Minibinder design against a putative pre-16S rRNA nuclease

The site on this putative pre-16S rRNA nuclease from Actinomycetota mixes exposed hydrophobic side chains with polar and charged ones across helices, strands and loops. A 94-residue helical binder must cover the former without burying the latter unpaired. All structures and binding changes here are computational predictions, unconfirmed by measurement.

Target: MRALGVDLGTKRIGIALSNSERTLATPYCVIHRSKNTLDDYAQIIAIANEWEASTLIFGLPISLDGTLGPAARKTNEEIQDIGKLTEIGIETFDERFTTITAERMLKEQNKGRRKSRDLVDQIAASIILQAWLDSQLKSKKIMTADVENE

Starting binder: SDEEEKKKLGLAFYMSYKSIAQLIKGYYEHFKDEGSEVIDEFRELAKKYKDNIERYYKNGEYEKVEDEFDEFLDKFLELQETEEMQKLLKEALQ

Folding the sequences together gives this model.
Amino acid sequence: MRALGVDLGTKRIGIALSNSERTLATPYCVIHRSKNTLDDYAQIIAIANEWEASTLIFGLPISLDGTLGPAARKTNEEIQDIGKLTEIGIETFDERFTTITAERMLKEQNKGRRKSRDLVDQIAASIILQAWLDSQLKSKKIMTADVENE
Amino acid sequence: SDEEEKKKLGLAFYMSYKSIAQLIKGYYEHFKDEGSEVIDEFRELAKKYKDNIERYYKNGEYEKVEDEFDEFLDKFLELQETEEMQKLLKEALQ
């Protein structure tokens, strides 16, 4: 089953999608936030259902010092609200370093180039999702090695 | 203190490099048998910046970590925006 990476930005929601083997995260699309937050959440869930994703991976914008600030608290509230609308599995991933990368990508985009900001948001979601995928593969390899050595 | 803030930012840039390098590793592992030149360019890009970023961070040269990361990121975005890479990623979903 696929996994969906979600970067809950203030103006845009970045979406990344895994392959069915869960080895590669791919930038997929952006949801532009509307005045109706429930419609925005429904779009996330609709994408996950379309691709039969069994897990949503949300980035949690923890402060660089490891503490939960207002942004992380608001993101947690949104994740809880989304969880009430679906039975799809929900996990969070520490995006402390992904957030600074996204800010620097936007800075680079603004240096005399007008490029789609949608790509930046999608890449940020891909970084979150790929890190999660790799963490699952590492756990899988450790467990397989233990079984083979018994 | 200001030294602690510089170290925190240096760590953030170092870990940000590692996060993108992890994504590049995923690209290589998935696409390596297709012979795509852009995938080789991503891999070479990550290798080019790895040693300097690690050394600068470990030596406490945090402004150099930031400078190397910014250069790396600019080149990464250039490759990511190519039609070749966008086509490969779109095909990987099919």

Mutated residues belong to the binder and their contact partners to the target. Each variant is built on, and compared with, the running best, initially the starting binder.

1. F31→N, E66→W and F76→M replace residues that touch target L24, R104 (by a salt bridge) and I123, respectively. Predicted binding deteriorates sharply. The pose shifts and W66 meets target L106, but N31 and M76 find no steady partner. Losing aromatic packing and a charge pair together probably outweighs the gain.

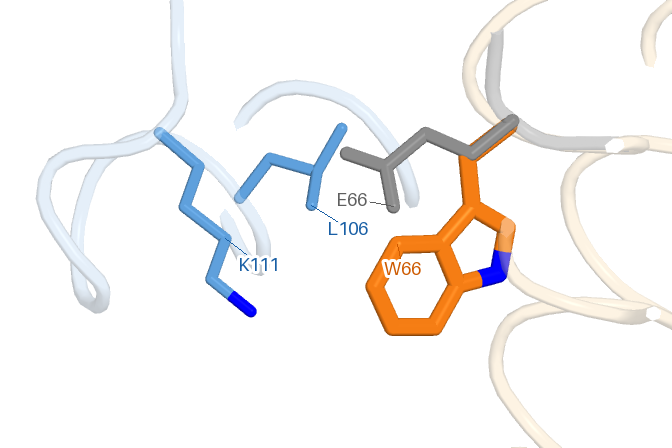
E66→W with target L106 and K111, the old binder laid onto the new pose; old side chains are gray, new ones orange and target residues blue. Throughout, dashed lines are the polar contacts of just the one model drawn; the text follows the consensus of the predictions, so the two can differ.

2. F13→V, H30→F and L93→W alter contacts with target I100/R104, L24 and the L17/T26/Y28/W51 patch, respectively. The binder is expected to bind about as before. V13 largely withdraws, F30 adds target N19, and W93 retains the patch while hydrogen-bonding to T26 and the P27 backbone. Gains and losses may cancel.

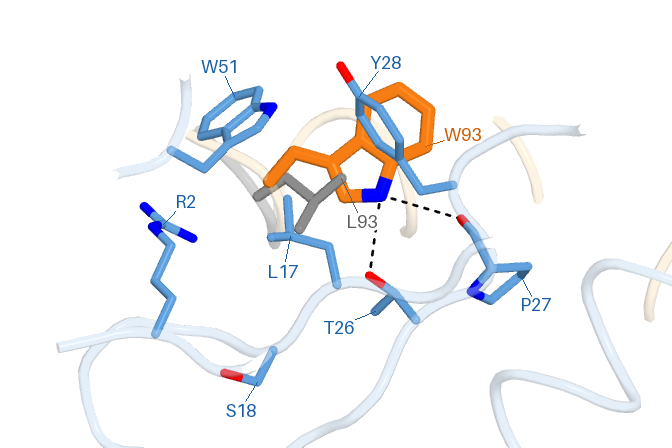
L93→W with target L17, T26, P27, Y28 and W51.

3. L73→K and L77→D replace leucines lying against target M105, with L73 also on R104; A92→G changes a marginal contact. Modelled affinity falls. The pose moves and both new charges scarcely reach the target, suggesting that this face needs nonpolar packing.

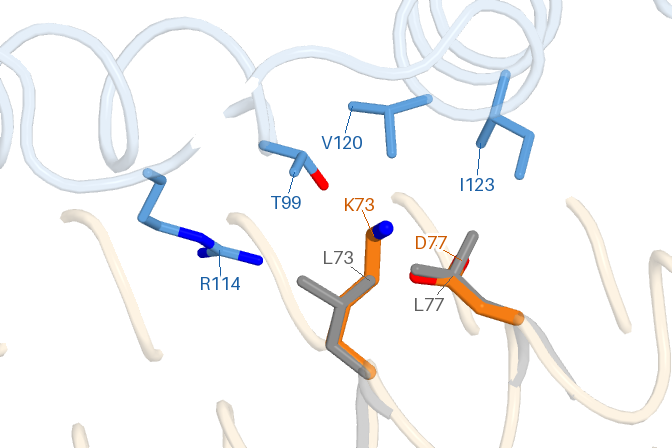
L73→K and L77→D with target T99, R114, V120 and I123, the old binder laid onto the new pose.

4. L11→M, H30→R and L93→K change residues that graze target F97, rest on L24 and cover the W51 patch, respectively. Computed binding deteriorates greatly. M11 and R30 pack against F97 and L24, but K93 retains only Y28. A charged amine is probably a poor cover for this hydrophobic patch.

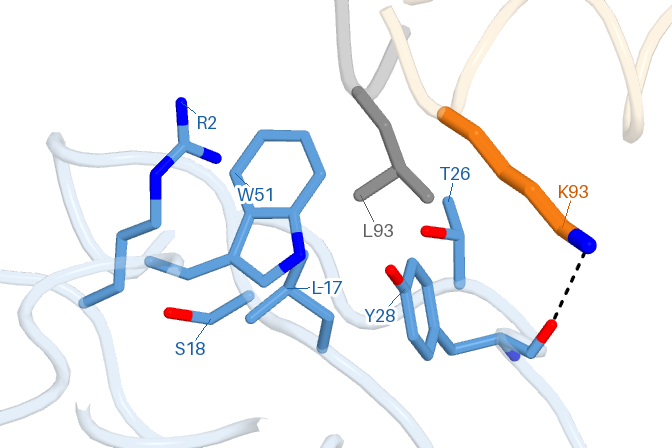
L93→K with target R2, L17, T26, Y28 and W51.

5. F13→L, G26→E and Q86→F alter a contact with target I100/R104, a faint one with L24 and an unengaged position. The binder is predicted to bind much less readily. E26 reaches target L24 and F86 reaches P27, L119 and I123, but the pose shifts and binder M15 and S16 lose contacts with F97. The added bulk may displace helix 1.

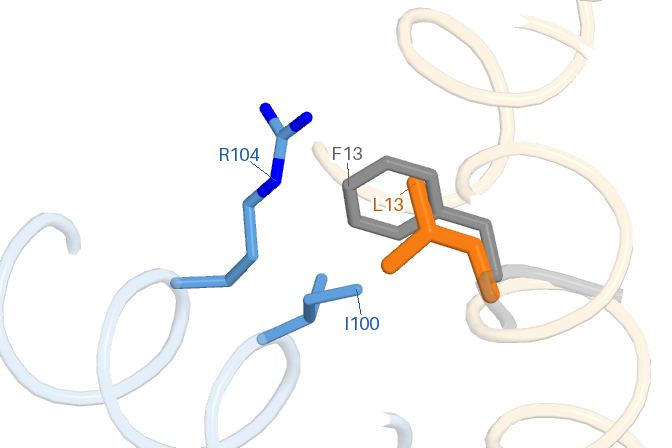
F13→L with target I100 and R104, the old binder laid onto the new pose.

6. K8→E, S19→N and L73→F replace an unengaged lysine, a serine grazing target I127 and the leucine on R104/M105. Predicted affinity rises, and all three mutations enter the running best. N19 packs against target I127 and F73 against V120, while E8 only brushes L64. Better coverage of the target's hydrophobic helix face is plausible, though no mutation is isolated.

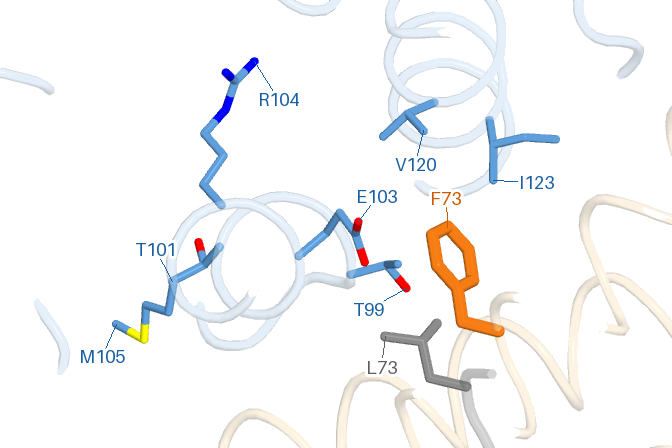
L73→F with target R104, M105, V120 and I123.

7. L23→R, L77→N and Q80→D change residues on target S126/I127/Q130, L119 and L119/I123, respectively. Modelled binding deteriorates severely. No reliable complex emerges, so new contacts cannot be read. Charged and polar groups probably suit this largely nonpolar surface poorly.

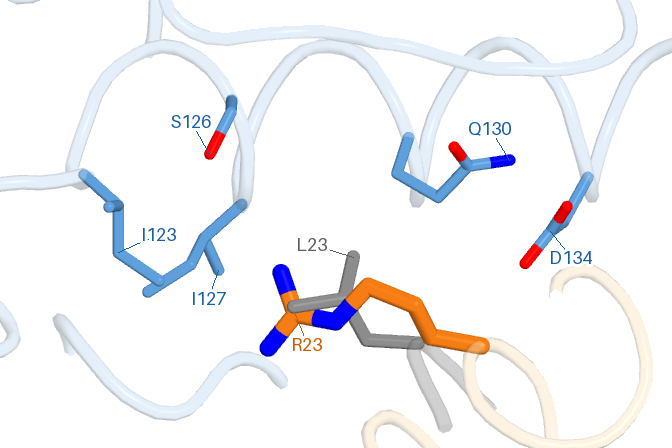
L23→R with target I123, S126, I127, Q130 and D134.

8. F73→I, Q80→N and A92→L alter packing on target V120 and L119/I123 and a faint contact with N19/L24. The binder is expected to bind far less readily. L92 gains target L24 and T26, but the pose shifts, I73 moves to M105 and N80 loses L119. The smaller side chains may no longer span the gap.

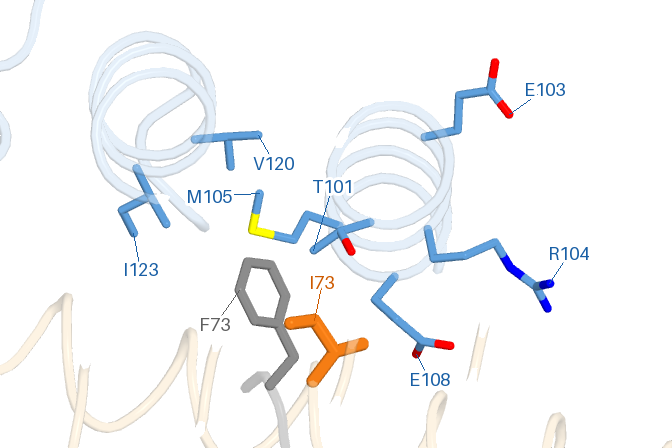
F73→I with target M105, V120 and I123.

9. L23→F replaces the leucine on target S126/I127/Q130, while F69→L and E78→K change residues without steady contacts. Computed affinity falls. In a shifted pose, F23 trades target I127 and Q130 for P27, L69 grazes R104 and K78 stays free. A ring may be too bulky at position 23.

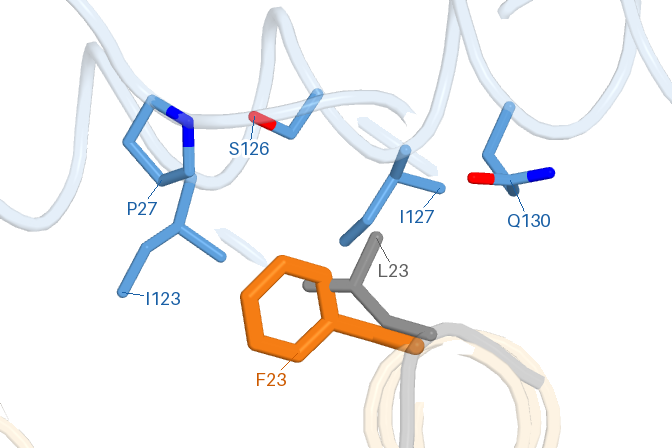
L23→F with target P27, S126, I127 and Q130.

10. I20→Q, D74→W and Q80→L change a faint contact with target I127, salt bridges to R113/R114 and packing on L119/I123. Predicted binding deteriorates. Q20 packs on target I127, W74 on Q109, R113 and S116, and L80 adds P27. This extra packing apparently cannot replace the charge pairing.

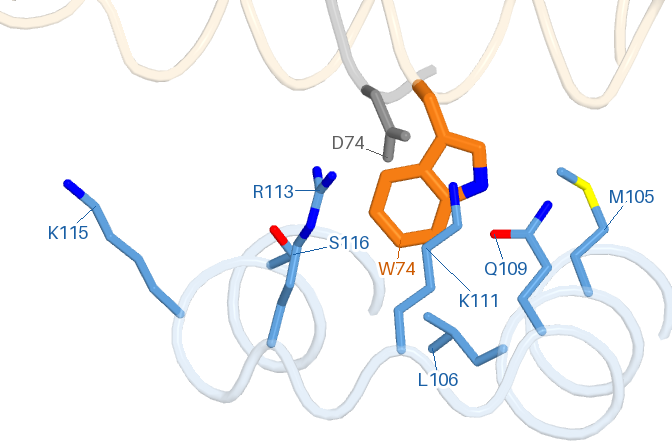
D74→W with target Q109, R113 and S116.

11. Q22→N, G26→H and F69→Y replace a hydrogen-bond partner of target D134, a glycine grazing L24 and an unengaged ring. The binder is predicted to bind more readily, and all three mutations enter the running best. N22 keeps its bond, H26 bonds to target Q130 and D134, and Y69 packs on A102/L106 while bonding to E103. Pairing polar groups alongside packing probably helps, though individual contributions are unresolved.

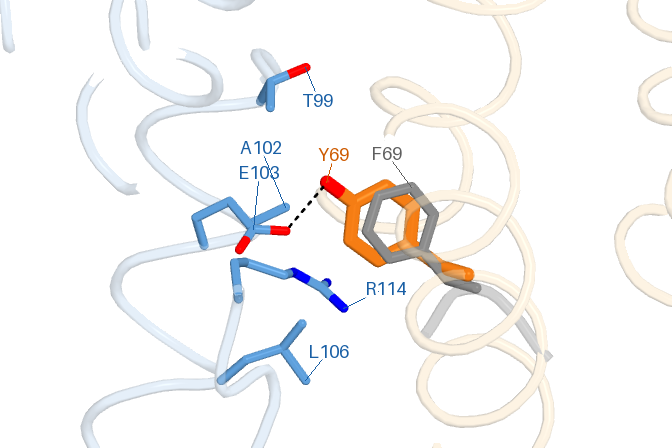
F69→Y with target A102, E103 and L106.

12. A12→V and F13→L alter contacts with target M105 and A102/M105/L106; E66→A replaces a partner of L106, Q109 and K111. Modelled affinity holds steady, and the running best is unchanged. V12 spreads onto target L64, F97, T101 and A102, perhaps offsetting L13's loss of M105 and A66's lack of polar bonds.

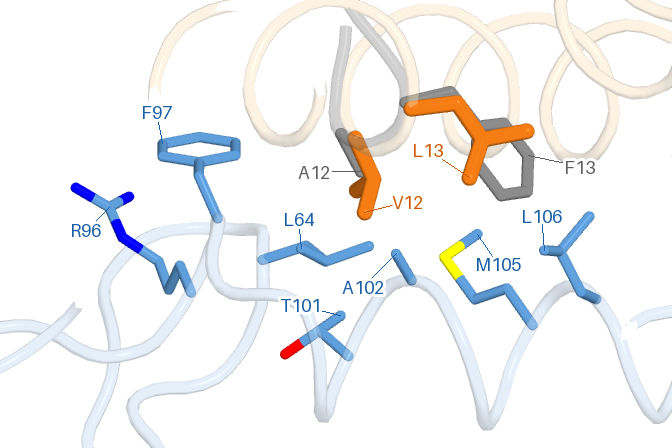
A12→V and F13→L with target L64, F97, T101, A102, M105 and L106.

13. I20→F, Y27→W and D70→S change residues that graze target T99/I127, rest on L24 and engage L106 and R114, respectively. Computed binding deteriorates. F20 reaches target I123 and W27 adds P27 and the A25 backbone, but S70 disengages. Its lost salt bridge to R114 is a plausible cost.

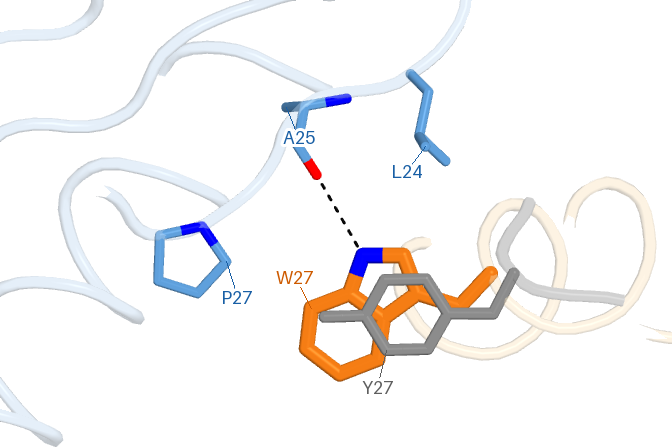
Y27→W with target L24, A25 and P27.

14. E8→L, L11→V and Y27→F alter a faint contact with target L64/F97 and packing on F97 and L24. The binder is expected to bind as before. L8 settles on target L64, while V11 and F27 keep their partners. The tyrosine hydroxyl appears dispensable.

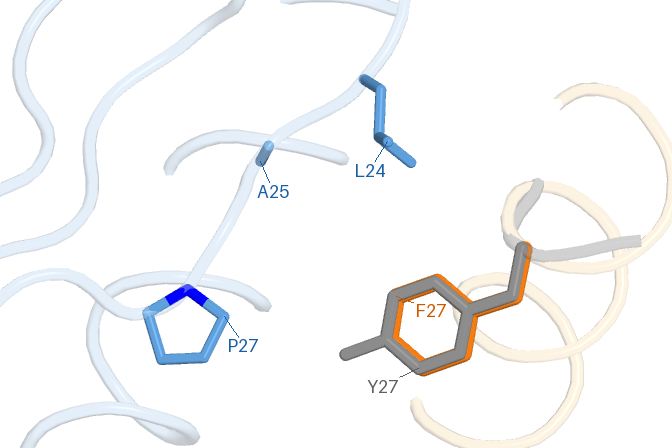
Y27→F with target L24, A25 and P27.

15. H26→N, H30→Y and E66→M replace partners of target Q130/D134, L24 and L106/Q109/K111, respectively. Predicted affinity holds steady. N26 still bonds to target Q130, Y30 covers L24 and M66 packs against the glutamate's former partners. Neither binder H26's bond to D134 nor E66's salt bridge seems essential.

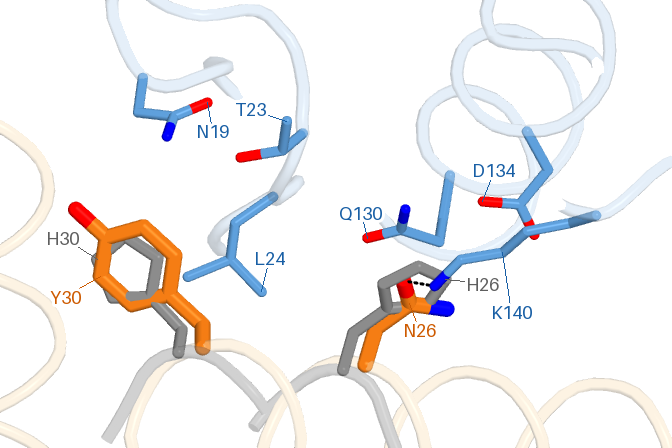
H26→N and H30→Y with target L24, Q130 and D134.

16. L77→V, Q80→Y and E81→D change residues that all touch target L119, with L77 also on R114 and Q80 on I123. Modelled binding deteriorates. V77 trades its partners for target V120, Y80 adds P27 and D81 retains L119. The contacts do not clearly explain the decline.

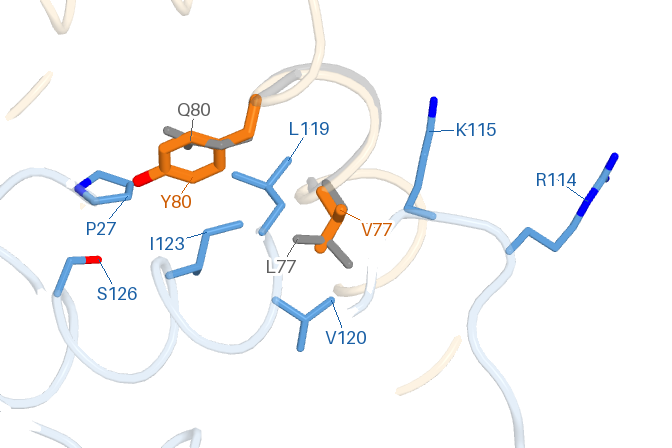
L77→V and Q80→Y with target P27, R114, L119, V120 and I123.

17. F73→H replaces a ring now seated among target T99, E103, R114, V120 and I123; A92→P alters a marginal contact, and L93→A shortens the residue on the W51 patch. The binder is predicted to bind far less readily. The pose shifts, H73 keeps only target E103, gaining a hydrogen bond, and P92 and A93 merely brush W51. Two hydrophobic anchors are probably lost, and proline may also distort helix 4.

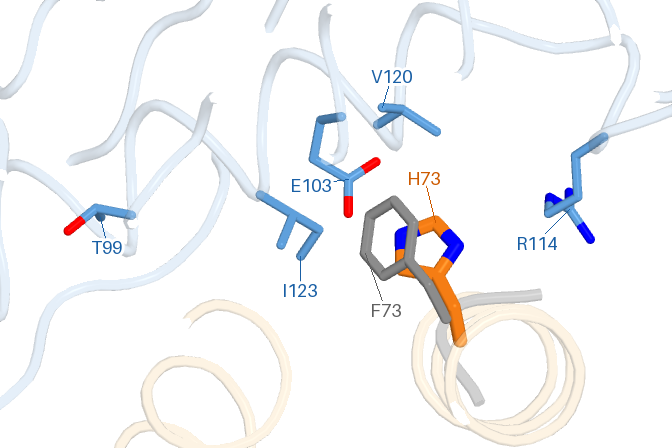
F73→H with target T99, E103, R114, V120 and I123.

18. N19→L, Y27→N and L93→A change partners of target I127 and the F97 backbone, L24 and the W51 patch, respectively. Computed affinity falls. L19 keeps target I127 but loses the backbone bond, N27 barely reaches L24, and A93 retains only its backbone bond to R2. Uncovering the patch probably contributes.

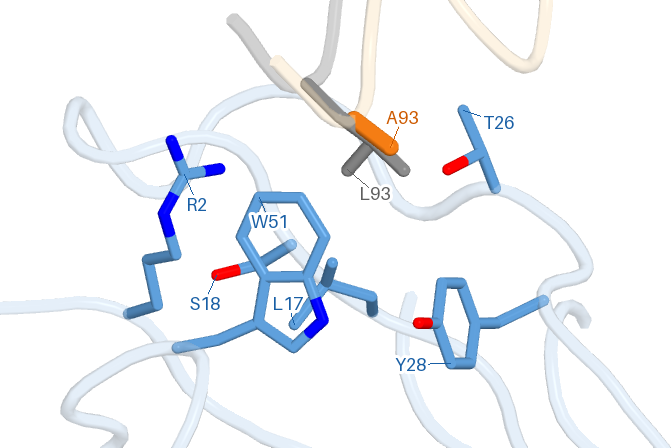
L93→A with target R2, L17, T26, Y28 and W51.

The overall best is variant 11, carrying K8→E, S19→N, Q22→N, G26→H, F69→Y and L73→F. Its interface is modelled with confidence, and its predicted binding is far better than that of the starting binder.

Final binder: SDEEEKKELGLAFYMSYKNIANLIKHYYEHFKDEGSEVIDEFRELAKKYKDNIERYYKNGEYEKVEDEYDEFFDKFLELQETEEMQKLLKEALQ

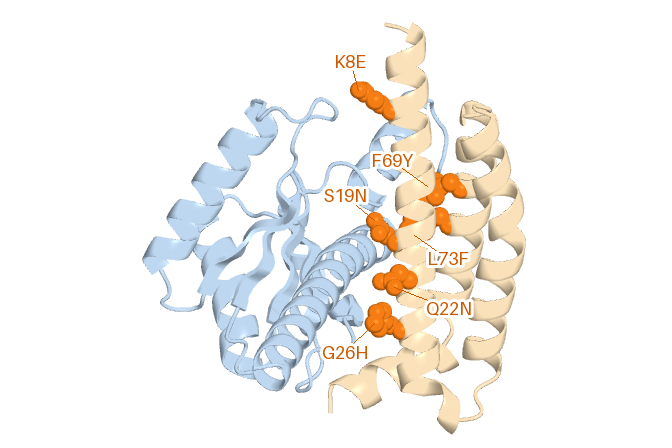
The final complex, with the target pale blue, the binder pale orange and side chains that differ from the start as orange spheres.

Because mutations come in groups, preferences at single positions remain inferences. The predictions favor a large hydrophobic side chain, leucine or tryptophan, at binder position 93 over target L17, Y28 and W51, and phenylalanine at 73 against V120 and I123. They favor leucine at 23 and 77 and glutamine at 80 along the target helix bearing L119, I123 and I127, and aromatic rings at 27, 30 and 31 around target L24.

Favored polar contacts join binder N19 to the target F97 backbone, N22 and H26 to target D134 and Q130, Y69 to target E103, and D70 and D74 to target R114. Binder positions 8, 11, 12, 13 and 66 tolerate some substitution. The predictions disfavor charging or shortening the hydrophobic anchors, removing the aspartates that face target R114, and adding bulk that shifts the pose.